Mutations in a nanobody modelled against a Streptomyces acyl carrier protein

The site on this acyl carrier protein, from an unclassified Streptomyces, posed a problem of mixed chemistry. Its helices placed leucine and tyrosine beside acidic and basic side chains, while its ends were rich in proline or alanine and offered little bulk to grip. A binder had to cover nonpolar surface without leaving polar groups buried and unpaired. All structures and binding changes reported here came from a predictive model, and none was measured.

Target sequence: MPRLDSSRPASPAPPVPPLSRVREDLAGHVRRALGRTLGVPPGGLTDGRAGLRQLGVGSMAALELQRRLEAELGVPVSLHVVLTAAVVDDLIDHVTARYEQAAA

Starting nanobody sequence: DVQLVESGGGLVQPGGSLRLSCAASGRPVYLHVMGWFRQAPGKAREFVVAIDHDGRTEDAVSLEGRFTISRDNAKNTVYLQINSLRPEDTAVYYCASGVPNKRAPLADPNEYDYWGQGTLVTVSS

Predicted structure:
Amino acid sequence: MPRLDSSRPASPAPPVPPLSRVREDLAGHVRRALGRTLGVPPGGLTDGRAGLRQLGVGSMAALELQRRLEAELGVPVSLHVVLTAAVVDDLIDHVTARYEQAAA
Amino acid sequence: DVQLVESGGGLVQPGGSLRLSCAASGRPVYLHVMGWFRQAPGKAREFVVAIDHDGRTEDAVSLEGRFTISRDNAKNTVYLQINSLRPEDTAVYYCASGVPNKRAPLADPNEYDYWGQGTLVTVSS
Repeated sequence: MPRLDSSRPASPAPPVPPLSRVREDLAGHVRRALGRTLGVPPGGLTDGRAGLRQLGVGSMAALELQRRLEAELGVPVSLHVVLTAAVVDDLIDHVTARYEQAAA
Repeated sequence: DVQLVESGGGLVQPGGSLRLSCAASGRPVYLHVMGWFRQAPGKAREFVVAIDHDGRTEDAVSLEGRFTISRDNAKNTVYLQINSLRPEDTAVYYCASGVPNKRAPLADPNEYDYWGQGTLVTVSS
């Protein structure tokens, strides 16, 4: 079949990975970014119920984390959420929602 | 910081094959659009091939299917396989990354926010 720009379909998409796989990948990324911001290995940040303020995320660290995540992932990240998230899982959920909105 | 580094360029004979690599750091390739563009001397940059986060691909029709993209998540790396090389394929090849957007064509360079420095492919005439 001759190829024409308007008539050539993209390759069939593979099955969409489960939502938990996307969140898991983003969680890993967020933990690495948080660790770089705080100077802590990401293995020490696997407790998603730990509080960001208790981990040491003050206003300067929150700005750096927001900037890092936005640059790396290309999606907007609310500074208010970074400043006020009760636990690391809340930040991960926020980032996941913003990624899924961009990808939709 | 996000960085895309292309490698694998060089001098090849017509009819040959070449595989280019794009090592990404700071951005997970499986969560983003990854694309290849090229620019021959004195010409506009043109789209070659891209792969979206969900595995969907799009390639430039004028290249007659000679260019194939693939990904390796463990290495966070994207590849461009170039087959049946022709002298007109001589160009600097660029890797690019963008946020997924199902309403935009993968060929649109404005959808890509990070670009590598490029790797030169020369096909002898």

Residues were numbered sequentially along each chain, without an antibody numbering scheme. All mutations were in the binder, within its three complementarity-determining regions (CDRs). Each round was made from, and compared with, the best design up to that point, called the parent.

Round 1. T57V likely made the nanobody a tighter binder than the parent. In CDR2, Thr57 had formed two hydrogen bonds with target Ser11, one between backbones and one through a side chain. Valine is similar in shape but lacks the hydroxyl, and it made no persistent contact with the target. The contacts therefore did not explain the gain. T57V was carried forward.

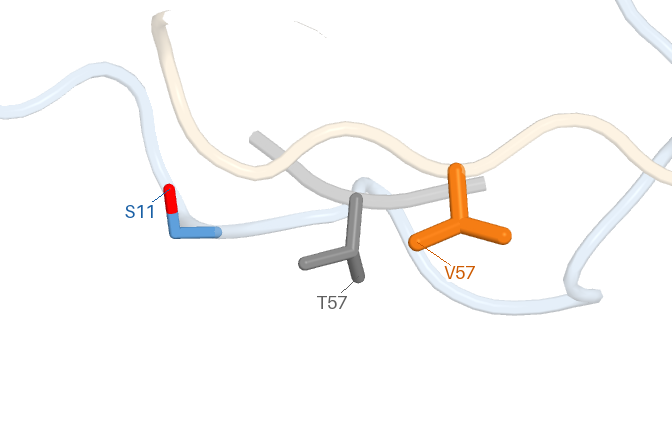
T57V near target Ser11, with the old side chain in gray, the new one in orange and target residues in blue. Only one of the repeated predictions is pictured each time, with dashes for its possible hydrogen bonds; the text goes by what most predictions agree on, which may be fewer bonds.

Round 2. R56K and N101I together pushed predicted binding sharply downward. In the parent, Arg56 in CDR2 had no lasting target contact, and Asn101 in CDR3 only grazed target Ala102, Ala103 and Ala104. The first mutation conserved a positive charge, while the second replaced a polar amide with a branched hydrocarbon. The variant could not be placed reliably on the target, and neither mutation could be singled out as the cause. Both were discarded.

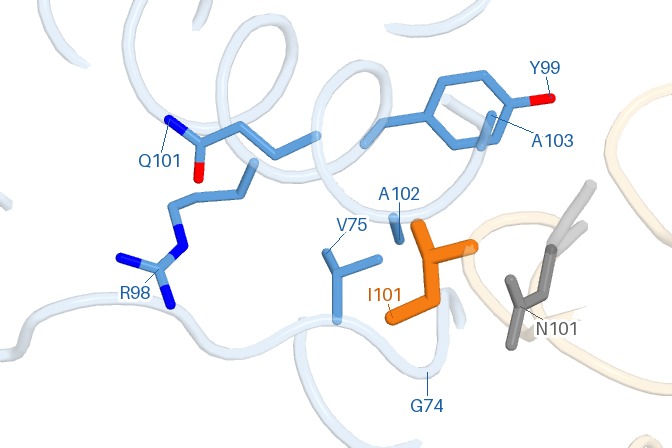
N101I overlaid on the parent's pose, with target Gly74, Val75, Tyr99 and Gln101 to Ala103.

Round 3. Carrying H32L, the nanobody was probably a much weaker binder than the parent. His32 in CDR1 had both rested against target Leu73 and hydrogen-bonded to its backbone. Leucine could supply nonpolar surface but no side-chain hydrogen bond, which may explain why no dependable binding geometry emerged. His32 was retained.

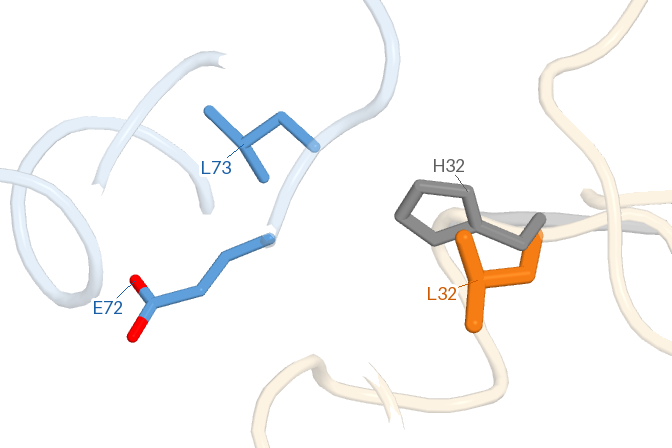
H32L overlaid on the parent's pose, with target Glu72 and Leu73.

Round 4. Against the target, the V99L variant was predicted to perform worse than the parent. Val99 in CDR3 had lain against target Gly74, where the absence of a side chain permits close approach to the backbone. The longer leucine may have fitted this spot poorly, although its placement was too uncertain to show a clash. Valine was kept.

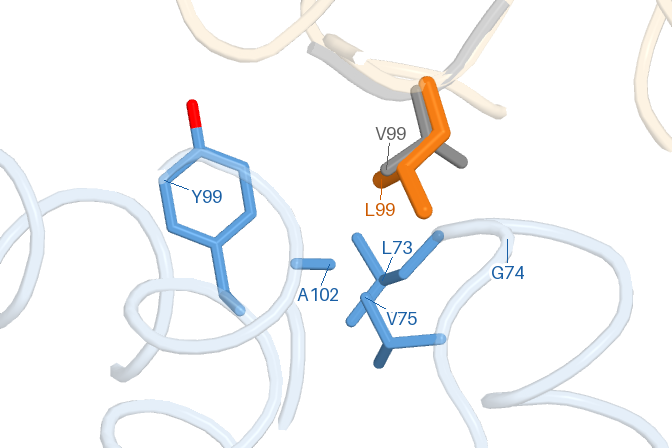
V99L with target Leu73, Gly74, Val75, Tyr99 and Ala102.

Round 5. The modelled interface for R27N was likely far worse than that of the parent. Arg27 in CDR1 had donated a hydrogen bond to the backbone of target Glu72, near the end of a helix. Carbonyls at such helix ends lack their usual partners and suit a long, positively charged donor. Asparagine is neutral and may have been too short to reach. The model found no convincing pose, and the mutation was dropped.

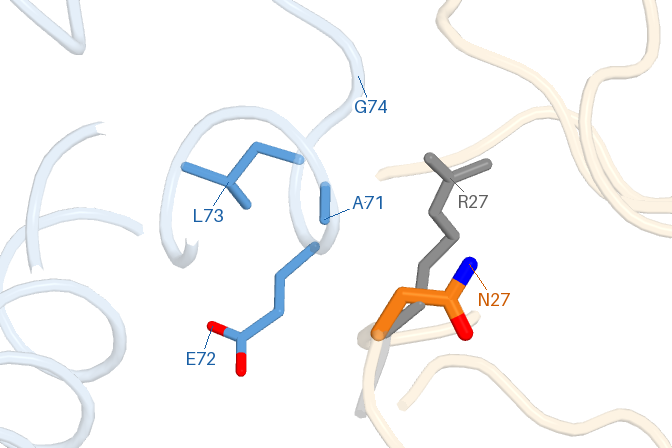
R27N overlaid on the parent's pose, with target Ala71 to Gly74.

Round 6. E58Y likely made the binder neither tighter nor looser than the parent. Glu58 in CDR2 had made no sustained contact, whereas the tyrosine lay against target Pro9, a common pairing of rings. Binder His53, Arg56 and Val57 also gained packing against target Ala103, Ala13 and Ala10, respectively. The added contacts, mostly with the target's N-terminal segment, brought no clear benefit, and the parent was unchanged.

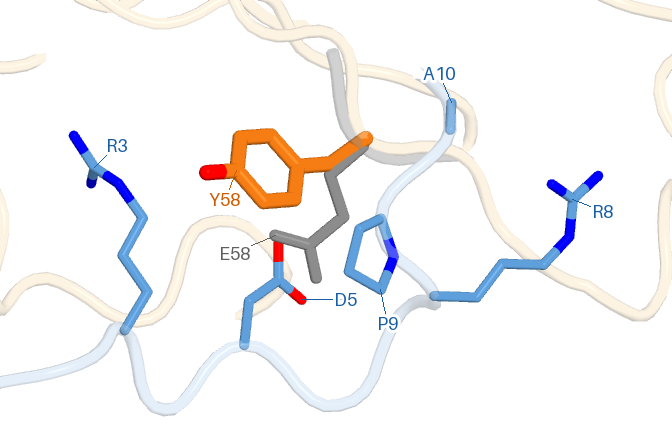
E58Y with target Arg3, Asp5, Arg8, Pro9 and Ala10, the parent overlaid on the variant's pose.

Round 7. L31R drove predicted binding steeply downward. Leu31 in CDR1 had nestled against target Asp25, Leu26 and Tyr99, and its backbone had hydrogen-bonded to that tyrosine. Although the aspartate offered a possible partner for arginine, the leucine and the aromatic ring made this a largely nonpolar setting, where a charge was probably costly to bury. No reliable complex was obtained, and Leu31 stayed.

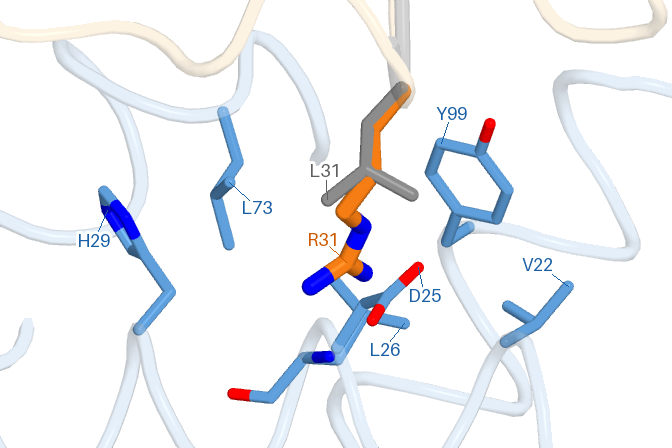
L31R overlaid on the parent's pose, with target Val22, Asp25, Leu26, His29, Leu73 and Tyr99.

Round 8. With P105D, the nanobody was probably a stronger binder than the parent. Neither residue at this CDR3 position made regular contact with the target. The pose shifted, however, so that binder Leu31 reached target Val22, and binder His53 met target Ala103 through both packing and a hydrogen bond to its backbone. Removing the proline's constraint or adding a charge may have acted indirectly through the loop. P105D was carried forward.

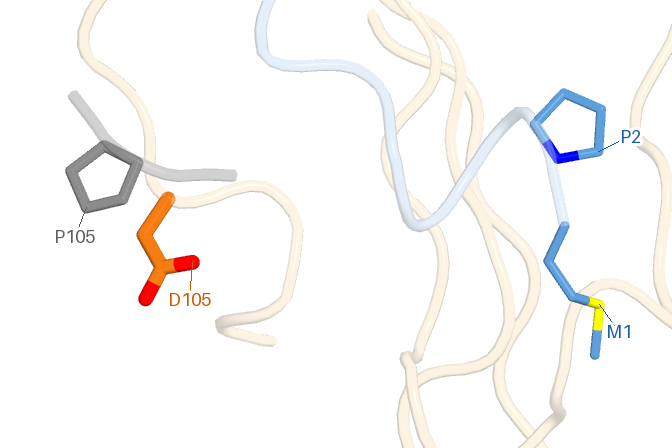
P105D with target Met1 and Pro2.

Round 9. The K102R variant was predicted to perform on par with the parent. Lys102 in CDR3 had leaned on Ala104, the last residue of the target, and arginine did the same. Both side chains are long, flexible and positively charged, so the exchange apparently preserved what this position contributed. Lysine was retained.

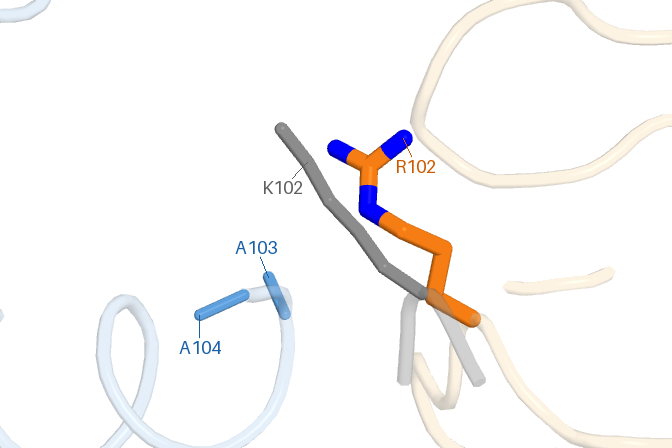
K102R with target Ala103 and Ala104.

Round 10. For V99A combined with P100A, the computed interface was likely much worse than that of the parent. The two CDR3 alanines kept the partners of the residues they replaced: target Gly74 for position 99, and target Tyr99 and Ala103 for position 100. The pose moved, and binder Arg27 even gained a hydrogen bond to the backbone of target Ala71. Smaller contact surfaces or the loss of proline's rigidity could have been responsible, but the two mutations were not separated. Neither was kept.

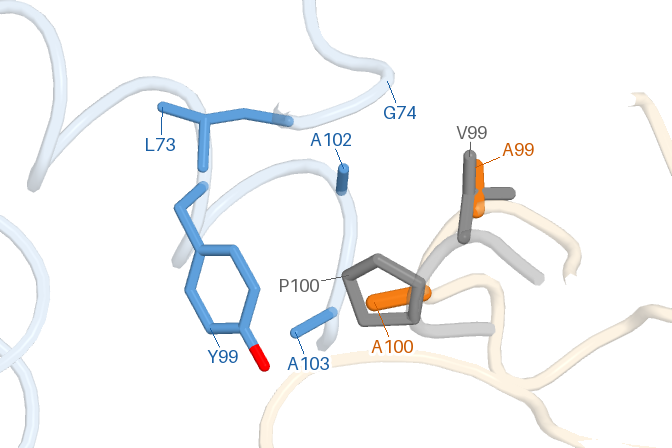
V99A and P100A with target Leu73, Gly74, Tyr99, Ala102 and Ala103.

Round 11. G26L likely made the nanobody a far tighter binder than the parent. Gly26 in CDR1 had only brushed target His29 and Glu72. Leucine supplied a side chain that packed against Glu72, and in the shifted pose binder Arg27 added a hydrogen bond to the backbone of target Ala71. Glutamate has a nonpolar stem beneath its charge, and covering it may have helped to seat CDR1. The Arg27 bond had also appeared in round 10, so it did not ensure a gain by itself. G26L was carried forward.

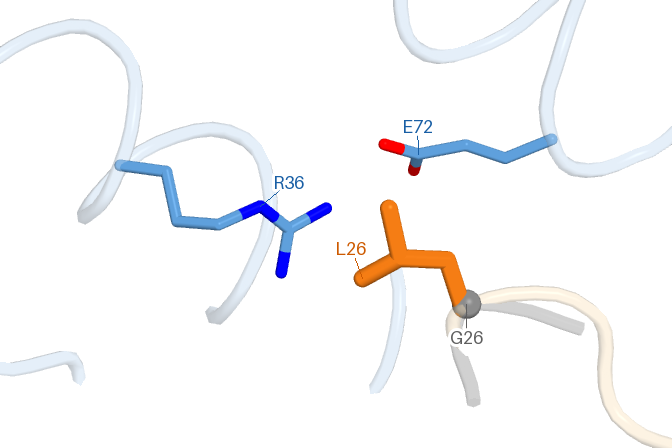
G26L with target Arg36 and Glu72.

Round 12. N101Y moved predicted binding downward. Asn101 in CDR3 had made only marginal contact with target Ala102, and tyrosine packed against it more fully. The pose changed, and binder Pro100 gained a main-chain hydrogen bond with target Ala103. These additions did not account for the decline, although the bulky ring may have drawn the loop into a less favorable position. Asn101 remained.

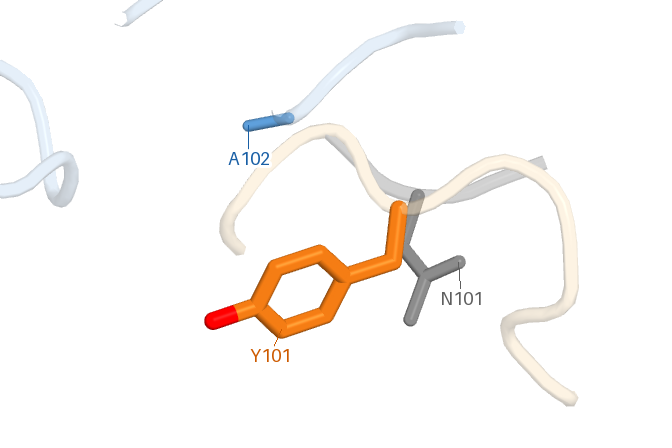
N101Y with target Ala102, the parent overlaid on the variant's pose.

Round 13. Bearing Y114G, the nanobody was probably a far weaker binder than the parent. Tyr114 in CDR3 had hydrogen-bonded to the backbone of target Ala71, and glycine left no stable contact there. Binder Arg27 also lost its bond to Ala71, and framework Val2 lost its packing against target Glu72. The tyrosine thus appeared to support a cluster of contacts at this helix end, as well as making its own. It was retained.

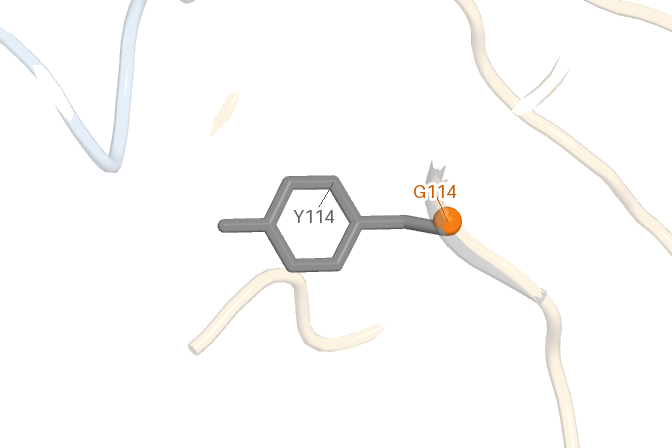
Y114G with the parent overlaid on the variant's pose and no target residue near enough to be drawn.

Round 14. The variant combining H53Y and D105P was predicted to perform better than the parent. In CDR2, His53 gave up its packing and hydrogen bond with target Ala103, and the tyrosine lay loosely near target Val16, Pro17, Val22 and Tyr99, a nonpolar group plausibly suited to an aromatic ring. D105P restored the original CDR3 proline, still without direct contact. As the pose shifted, binder Leu26 reached target Arg36, while binder Tyr30 packed against target Asp25 and hydrogen-bonded to target Arg32. The gain could not be assigned to either mutation alone, and both were carried forward.

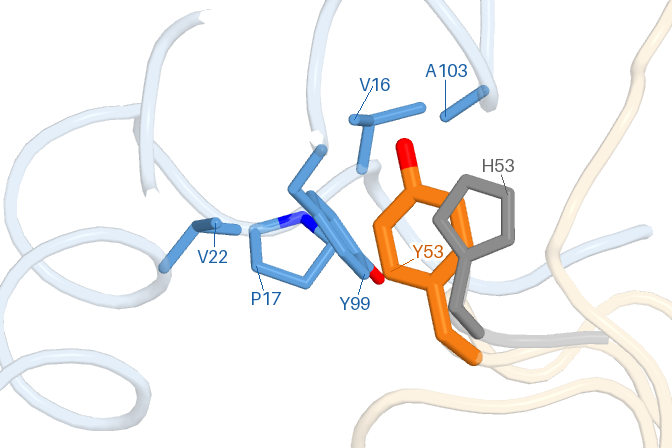
H53Y with target Val16, Pro17, Val22, Tyr99 and Ala103, the parent overlaid on the variant's pose.

Round 15. The predicted interface for H32I was likely far poorer than that of the parent. His32 in CDR1 had still been packing against target Leu73 and bonding to its backbone, and with isoleucine the model settled on no trustworthy pose. Together with round 3, this suggested that an aliphatic side chain could not replace the hydrogen bond or the flat shape of the histidine ring. The mutation was discarded.

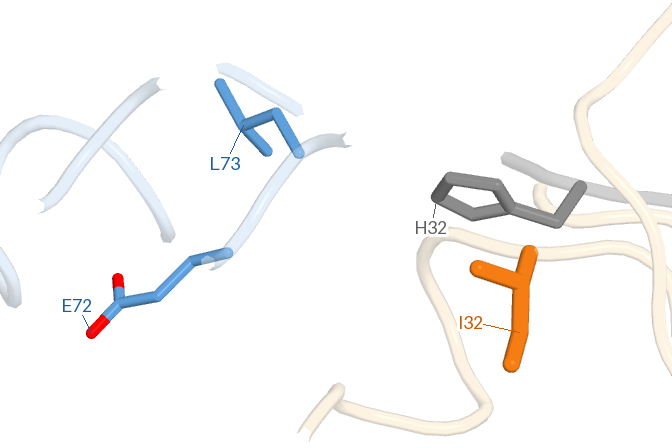
H32I with target Glu72 and Leu73.

Round 16. R103K likely left binding about as tight as in the parent. Arg103 in CDR3 had packed against target Ala104 and hydrogen-bonded to its backbone, whereas lysine scarcely reached it. Binder Tyr30 also lost its contacts with target Asp25 and Arg32. These interactions therefore seemed dispensable, at least with the positive charge preserved near the target's C-terminus. The parent was kept.

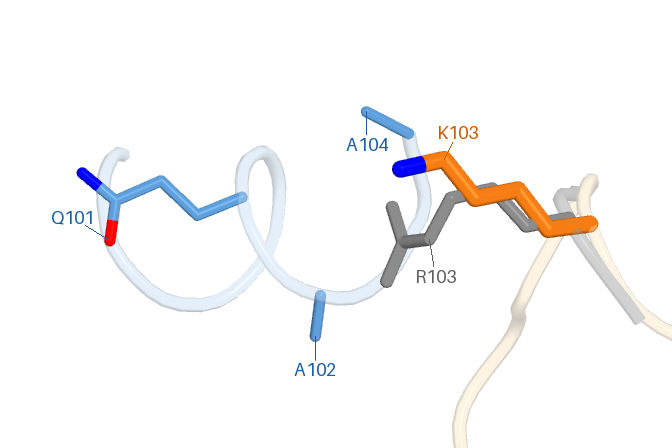
R103K with target Gln101, Ala102 and Ala104.

Round 17. K102V sent predicted binding strongly downward. In this parent, Lys102 in CDR3 had formed a main-chain hydrogen bond with target Ala103. Valine instead packed against target Ala104, and the bonds from binder Pro100 to target Ala103 and from binder Tyr30 to target Arg32 also disappeared. Because arginine had been tolerated in round 9, the short, branched and uncharged valine may have disturbed the backbone pairing or removed a useful charge. Lys102 stayed.

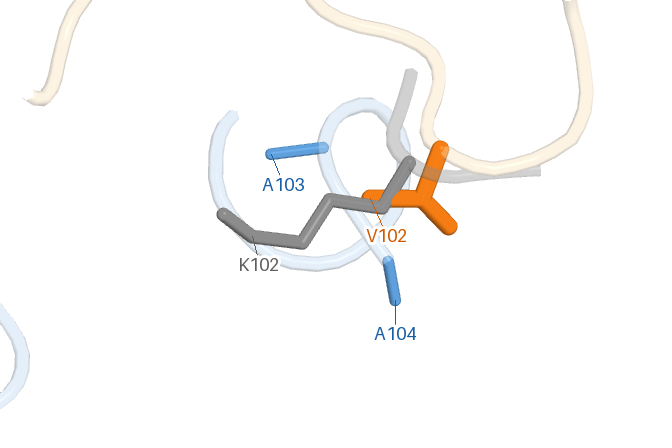
K102V with target Ala103 and Ala104.

Round 18. Carrying L31R, now on the later parent, the nanobody was probably a much weaker binder. Leu31 in CDR1 had held the same contacts with target Asp25, Leu26 and Tyr99 as in round 7, and arginine again left the pose unresolved. The intervening mutations apparently had not made this patch receptive to a long, charged side chain. Leucine was retained.

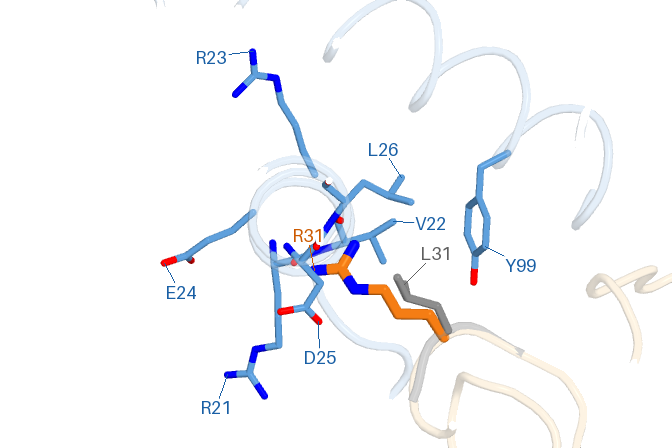
L31R overlaid on the parent's pose, with target Arg21 to Leu26 and Tyr99.

Round 19. Against the target, the V57M variant was expected to perform about as well as the parent. Val57 in CDR2 had only skimmed target Ala10, while the longer methionine packed against it and formed a main-chain hydrogen bond. Binder Asp59 gained packing against target Arg8, and binder Val61 gained packing and a main-chain bond with target Ser6. As in round 6, more contact with the N-terminal segment gave no clear advantage. V57M was not adopted.

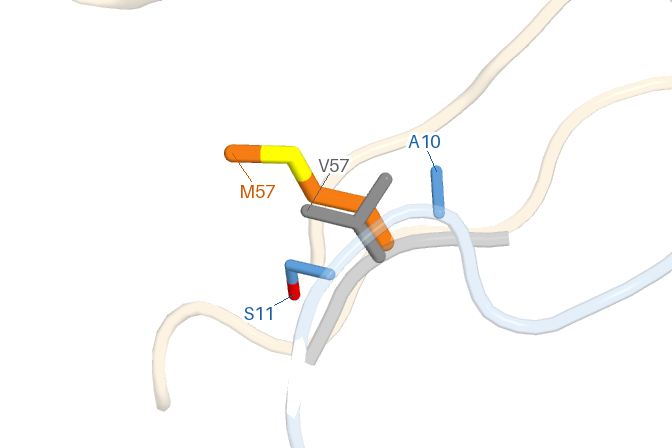
V57M with target Ala10 and Ser11.

The best design overall was the product of round 14. It differed from the start by G26L, H53Y and T57V, since position 105 had returned to proline. Its interface was modelled with confidence, and it was predicted to bind far better than the starting nanobody.

Final nanobody sequence: DVQLVESGGGLVQPGGSLRLSCAASLRPVYLHVMGWFRQAPGKAREFVVAIDYDGRVEDAVSLEGRFTISRDNAKNTVYLQINSLRPEDTAVYYCASGVPNKRAPLADPNEYDYWGQGTLVTVSS

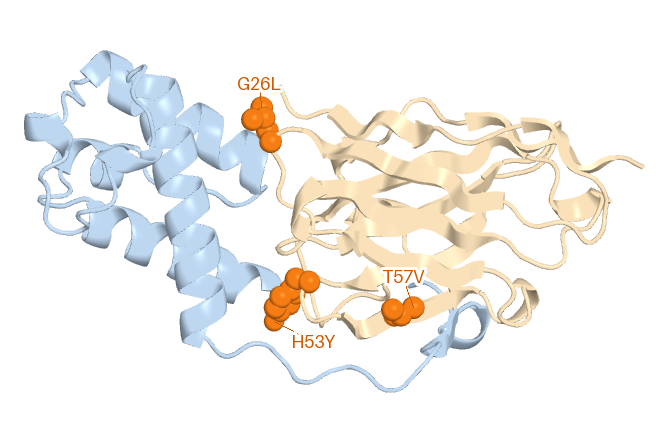
The whole final complex, with the target in pale blue, the binder in pale orange and side chains differing from the start as orange spheres.

Taken together, the predictions favored a binder anchored by CDR1 and CDR3 on target Ala71 to Gly74 and on the patch formed by target Asp25, Leu26 and Tyr99. The exposed backbone of target Ala71 to Leu73 suited side-chain hydrogen-bond donors, supplied by binder Arg27, His32 and Tyr114. Nonpolar packing was favored from leucine at binder position 26, against target Glu72 and Arg36, and from leucine at position 31, in the patch. In CDR3, the model preferred the compact Val99 and Pro100 pair, asparagine over tyrosine at 101, and a long basic residue at 102, with the loop's backbone paired to target Ala103. Valine or methionine served at binder position 57, and Tyr53 was favored only as part of a double mutation.

The predictions argued against shortening or removing the three donors, placing arginine at binder position 31, enlarging Val99, trimming positions 99 and 100 together, or putting valine at 102. They also gave little reason to pursue extra contacts with the target's N-terminal segment, which left modelled binding essentially unchanged.